A nanobody against a Streptomyces LexA family protein

The starting design was a 124-residue nanobody, modelled with all three CDR loops against a LexA family protein from Streptomyces, whose sequence here may represent a single domain. Residues are numbered sequentially along each chain, not by an antibody scheme.

Target: MVRSKHDYLTANQQQLLRGIRQWIAEHGEAPTVKELTECGPLNSQSSVHYQLRELEAKGAIVRERYTARGIRLR

Starting design: QVQLVESGGGLVQAGGSLRLSCAASRRISSLHSMAWFRQAPGKEREFVAKIMIGMAYTTYGDSVKGRFTISRDKGKNTVYLQMDSLKPEDTAVYYCAAAEKPSHGTGPEDFDYWGQGTQVTVSS

CDR2 lay across two target helices and a loop, with Met52 against the target's Cys39, Met55 among Leu16, Gly19, Leu36, Cys39 and Gly40, and Tyr57 over Gln15, Gly40 and Pro41. In CDR1, His32 hydrogen-bonded to the backbone of the target's Glu38. In CDR3, Pro102 rested on that same glutamate, and His104 bonded to the target backbone at Thr37 and Gly40. The target's Glu26 met the binder's Ser29 and formed a salt bridge with framework Arg72.

All structures and binding outcomes described here were computed, not measured. Each mutant was built on and compared with the reference, meaning the best design up to that point.

The first mutant carried tryptophan in place of Met52, asparagine in place of Gly54 and phenylalanine in place of Tyr57, and it was predicted to bind more tightly. The methionine had touched the target's Cys39, whereas Trp52 lay over Gly40 and Pro41 and hydrogen-bonded to the Gly40 backbone. Glycine leaves the main chain exposed, which plausibly suits a flat ring with an NH donor. Asn54 reached the target's Cys39, and Phe57 sat against Asn12, Gln15 and Pro41. Elsewhere, the binder's Thr58 gained hydrogen bonds to the target's Gln15, and Lys74 took over the Glu26 salt bridge from Arg72. No single mutation could be credited, and all three entered the reference.

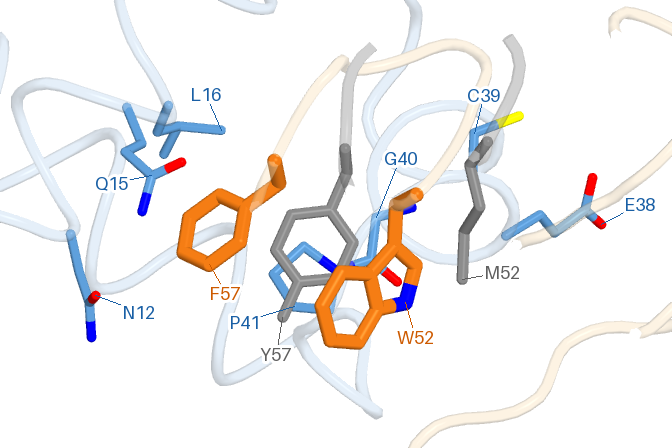
Trp52 and Phe57 near the target's Gln15, Gly40 and Pro41, with old side chains in gray, new ones in orange and target residues in blue. Throughout, dashed lines are the polar contacts of just the one model drawn; the discussion ignores those that don't recur across predictions.

Arginine in place of Pro102 left computed binding about the same. The proline had only grazed the target's Glu38 in this reference, while the arginine reached Thr37 and hydrogen-bonded to the backbone of Leu42 and Asn43. The binder's His104, however, lost a bond to the target backbone at Pro41. That loss, or the cost of ordering a long side chain, may have cancelled the new contacts. Proline stayed.

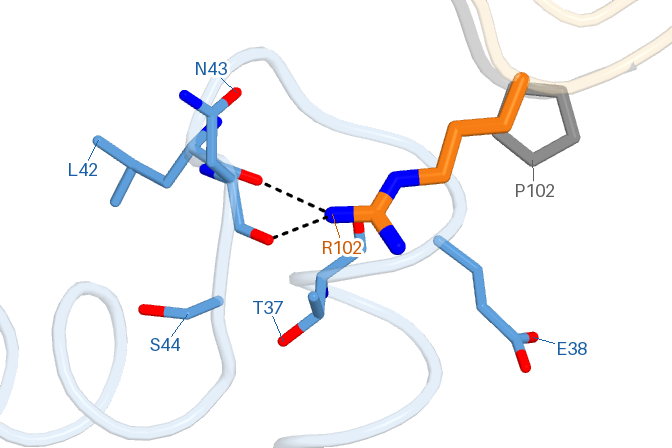
Arginine in place of Pro102, with the target's Thr37, Glu38, Leu42 and Asn43.

With asparagine in place of His32, predicted affinity increased. Both side chains hydrogen-bonded to the backbone of the target's Glu38, so the visible differences lay elsewhere. In CDR2, Trp52 added contact with the target's Cys39, Met55 with Trp23 and Phe57 with Leu16, although a few other contacts lapsed. The smaller amide may have preserved the bond while giving CDR2 room to settle. Asn32 was carried forward.

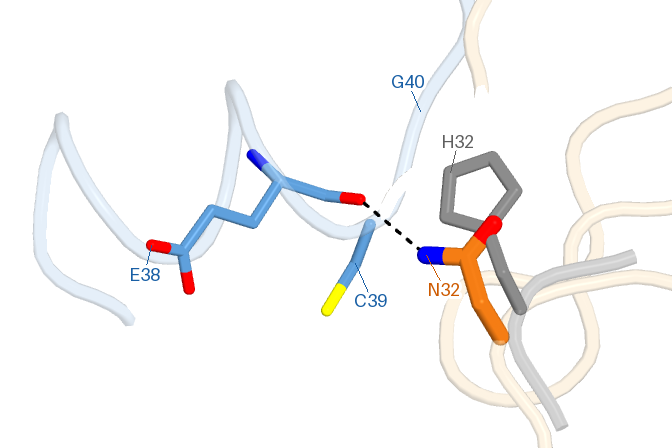
Asparagine in place of His32, beside the target's Glu38, Cys39 and Gly40.

Arginine in place of Ala99 made no appreciable difference to predicted binding. Neither residue at this CDR3 position kept any lasting contact with the target, so the added charge had no evident partner there. The binder's Phe57 picked up a contact with the target's Gly19, but the reference was unchanged.

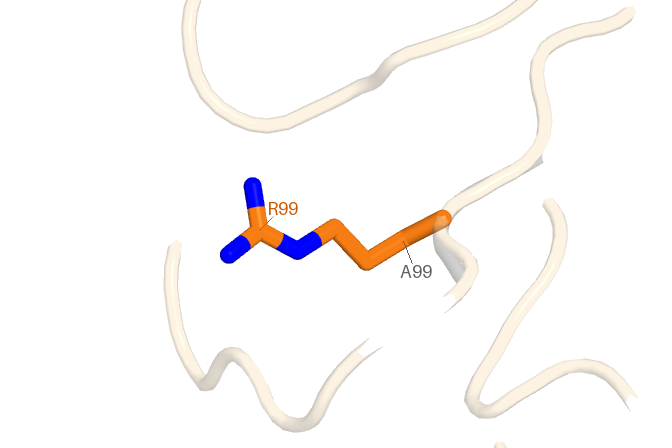
Arginine in place of Ala99, with no target residue near enough to be drawn.

The next mutant combined aspartate in place of Trp52, leucine in place of Phe57 and leucine in place of Pro102, and computed binding went down sharply. The complex could not be modelled reliably, so there were no new contacts to interpret. The mutations removed both aromatic rings covering the target's Gly40 and Pro41, along with the proline against Glu38. A carboxylate would probably sit poorly by backbone carbonyls, but the blame could not be divided, and none of the three was kept.

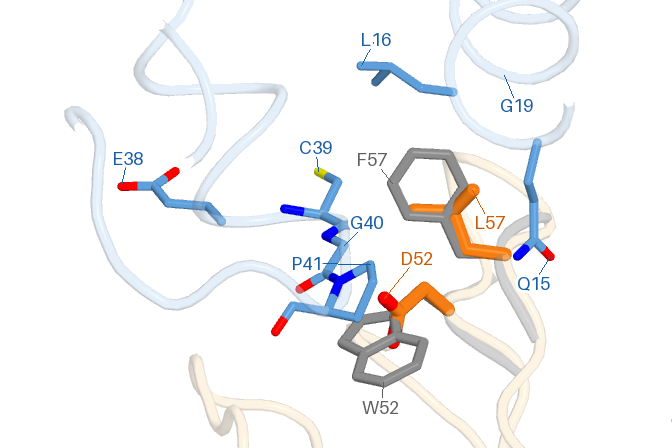
Aspartate in place of Trp52 and leucine in place of Phe57, laid onto the reference pose near the target's Gln15, Gly40 and Pro41.

Glycine in place of Pro102 gave a predicted loss. By now the proline rested against the target's Glu38, which glycine hardly reached. Exchanging the most constrained residue for the most flexible may also have loosened CDR3. The mutation was dropped.

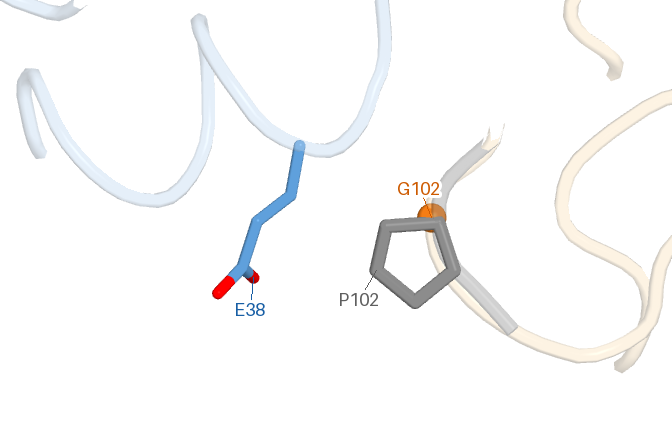
Glycine in place of Pro102, next to the target's Glu38.

A mutant with leucine in place of Trp52 was expected to be a much weaker binder. Tryptophan had spanned the target's Cys39, Gly40 and Pro41, but leucine touched only Gly40 and had no side-chain donor for the hydrogen bond. The binder's Met55 also left the target's Trp23, Thr58 lost its backbone bond to Gln15, and the Glu26 salt bridge passed back from Lys74 to Arg72. These wider shifts suggested that the indole helped to position the whole binder, and it was retained.

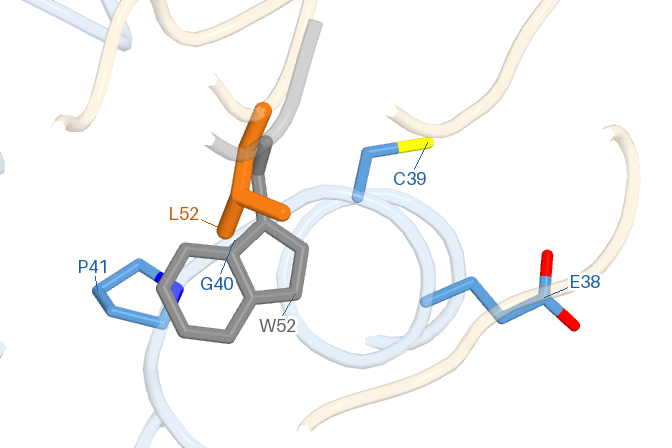
Leucine in place of Trp52, facing the target's Cys39, Gly40 and Pro41.

Histidine in place of Asn32, phenylalanine in place of Trp52 and tyrosine in place of Phe57 together produced a large predicted loss. His32 kept the bond to the target's Glu38 backbone and touched Cys39. Tyr57 gained a hydrogen bond to the target's Asn12 but left Leu16 and Gly40. Phe52 still covered Gly40 and Pro41, without tryptophan's hydrogen bond, and the binder's Lys74 lost its salt bridge. The new contacts evidently did not make up for the rest, and the mutant was set aside.

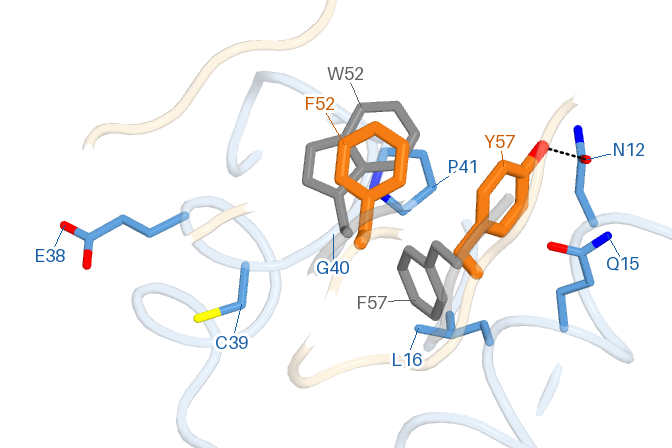
Phenylalanine in place of Trp52 and tyrosine in place of Phe57, with the target's Asn12, Gln15, Gly40 and Pro41.

With phenylalanine in place of Trp52 as the only mutation, predicted affinity decreased, though less steeply. The ring touched the same target residues, Cys39, Gly40 and Pro41, but made no hydrogen bond to Gly40. This pointed to a role for the indole NH, while the steeper fall with leucine suggested that a broad ring mattered too. It also implied that His32, Tyr57 or both had deepened the previous mutant's loss. Trp52 remained.

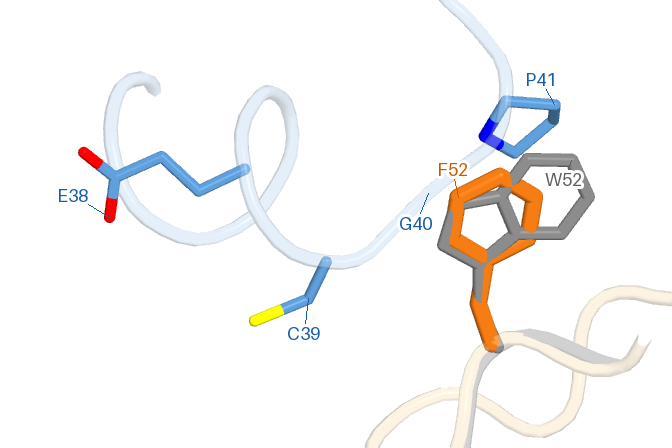
Phenylalanine in place of Trp52, over the target's Cys39, Gly40 and Pro41.

Computed binding went up with isoleucine in place of Met55. Methionine had reached the target's Gly19, Ile20, Trp23, Leu36 and Cys39, while the shorter isoleucine met Trp23, Cys39 and Gly40. The binder's Phe57 traded the target's Leu16 for Asn12, and His104 regained its bond to the Pro41 backbone. Breadth of contact did not explain the result, but a stiffer, branched side chain may have fitted this largely nonpolar patch with less loss of freedom. Ile55 joined the reference.

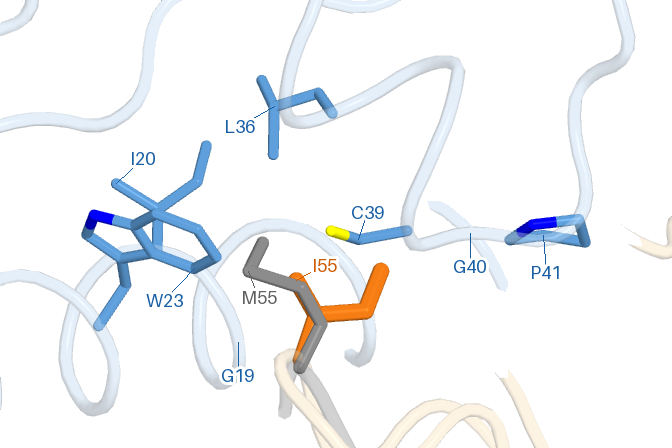
Isoleucine in place of Met55, among the target's Gly19, Trp23, Leu36, Cys39 and Gly40.

The mutant with glutamine in place of Phe57 was predicted to bind more weakly. Glutamine still touched the target's Gln15 and Pro41 and exchanged Asn12 for Leu16, but formed no hydrogen bond. The binder's Ile55 shifted from the target's Cys39 and Gly40 toward Gly19 and Leu36. A flexible amide was probably a poorer partner for the proline ring than an aromatic face, and Phe57 was kept.

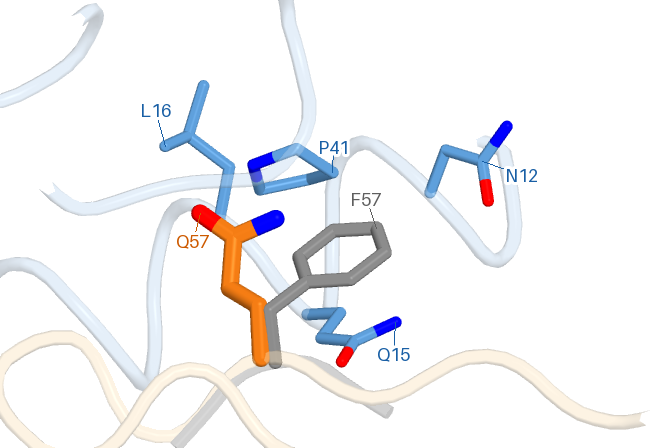
Glutamine in place of Phe57, near the target's Asn12, Gln15, Leu16 and Pro41.

Methionine in place of Pro102 lowered predicted affinity. Both residues lay against the target's Glu38, so the contacts offered no explanation. As with glycine, the loss of proline's rigidity may have been a cost, one that arginine had perhaps repaid with hydrogen bonds. The reference stood.

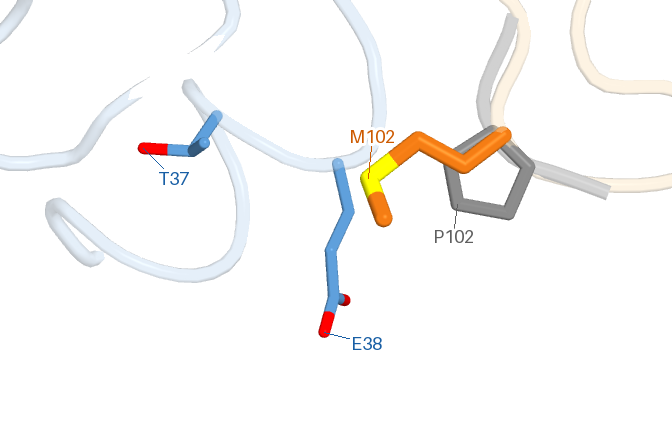
Methionine in place of Pro102, beside the target's Thr37 and Glu38.

Leucine in place of Trp52, now alongside Ile55, again caused a large drop in computed binding. Leucine touched the target's Gly40 and Pro41 but lost Cys39 and the hydrogen bond. The binder's His104 also lost its own bond to the Gly40 backbone and its contact with Pro41. The mutation thus seemed to weaken the hold of both CDR2 and CDR3 on the target loop, and it was discarded.

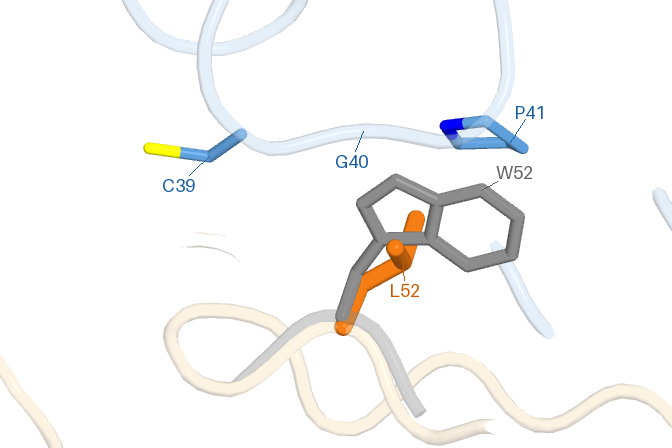
Leucine in place of Trp52, with the target's Cys39, Gly40 and Pro41.

A mutant with phenylalanine in place of Trp52, phenylalanine in place of Ile55 and tyrosine in place of Phe57 was predicted to bind far more weakly. No dependable binding arrangement emerged. Phe52 had already been unfavorable alone, and a ring at position 55 may have crowded the space by the target's Trp23 and Cys39, though that mutation was not tested separately. None was carried forward.

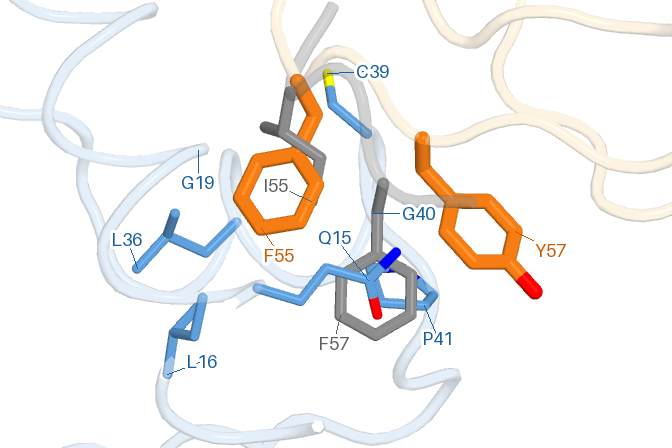
Phenylalanine in place of Ile55 and tyrosine in place of Phe57, with the target's Gln15, Gly19, Leu36, Cys39 and Pro41.

Predicted affinity decreased greatly with glutamine in place of Ile55. The amide hydrogen-bonded to the target backbone at Leu36 and Cys39, but gave up isoleucine's contacts with Trp23 and Gly40, and the binder's His104 came away from Pro41. Since methionine and isoleucine both fared better, the new bonds probably did not repay the removal of water from a polar group in a greasy site. Ile55 stayed.

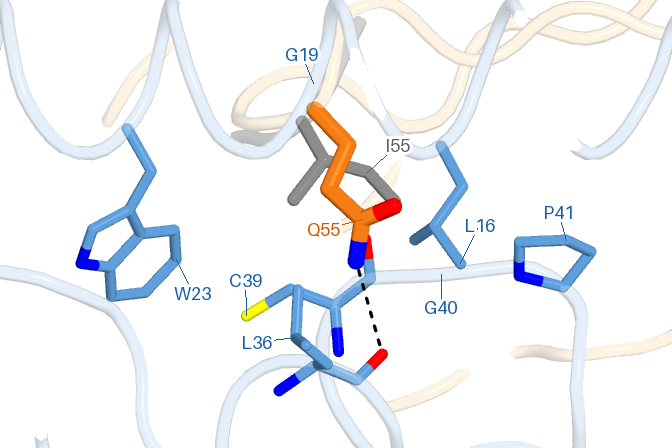
Glutamine in place of Ile55, near the target's Trp23, Leu36, Cys39 and Gly40.

Alanine in place of Asn54 brought a predicted gain. The asparagine had by then only brushed the target's Trp23 and Cys39, whereas the methyl group sat against Cys39. The binder's Ile55 moved from the target's Trp23 and Gly40 toward Gly19, and His104 lost its bond to the Pro41 backbone. A small nonpolar group likely suited this spot better than an amide with no bonding partner on the target. Ala54 entered the reference.

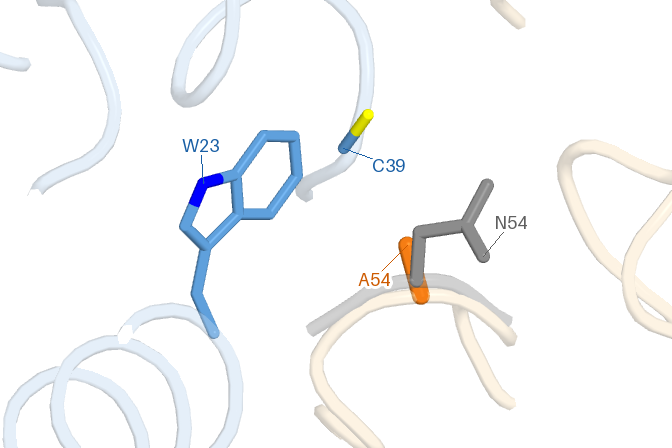
Alanine in place of Asn54, by the target's Trp23 and Cys39.

With isoleucine in place of Thr58, computed binding was essentially unchanged. The main-chain hydrogen bond to the target's Gln15 survived, the one from the threonine hydroxyl disappeared, and the binder's His104 gained contact with the target's Pro41. The hydroxyl therefore appeared dispensable, although the reference kept threonine.

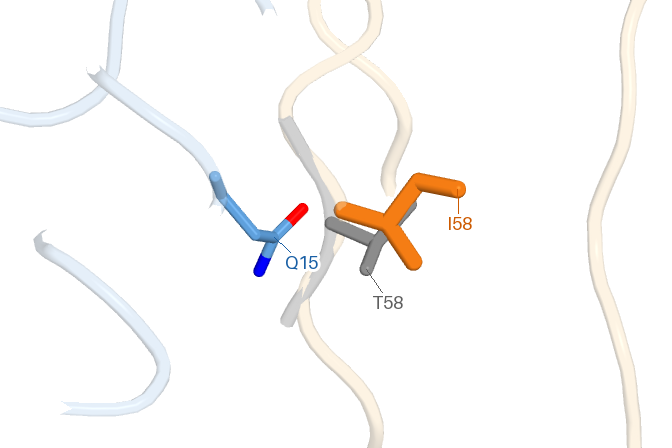
Isoleucine in place of Thr58, next to the target's Gln15.

The best design overall differed from the start by Asn32, Trp52, Ala54, Ile55 and Phe57. It was expected to be a much stronger binder, and its interface was modelled with confidence.

Final design: QVQLVESGGGLVQAGGSLRLSCAASRRISSLNSMAWFRQAPGKEREFVAKIWIAIAFTTYGDSVKGRFTISRDKGKNTVYLQMDSLKPEDTAVYYCAAAEKPSHGTGPEDFDYWGQGTQVTVSS

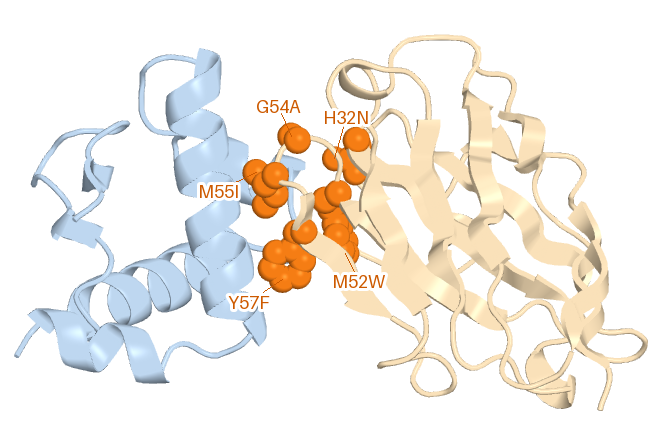
The final complex, with the target in pale blue, the binder in pale orange and side chains that differ from the start as orange spheres.

Overall, the predictions favored a binder centered on the target's Cys39, Gly40 and Pro41. The clearest preference was for tryptophan at binder position 52, both covering that stretch and bonding to its backbone. Beside it, they favored a small nonpolar residue at 54, a branched aliphatic one at 55 against the target's Gly19 and Cys39, and phenylalanine at 57 against Asn12, Gln15 and Pro41. Asparagine was preferred at 32 for bonding to the target's Glu38 backbone, and proline at 102, with arginine about equal. Around this core, the binder's His104 held the target loop, the main chain of residue 58 bonded to Gln15, Arg72 bonded to Gln22 and Lys74 paired with Glu26, though only position 58 among these was varied. The changes to avoid, by these predictions, were leucine or phenylalanine at 52, glutamine at 55 or 57, and glycine or methionine at 102. Extra hydrogen bonds were no guarantee of a predicted gain, particularly where they displaced nonpolar contact.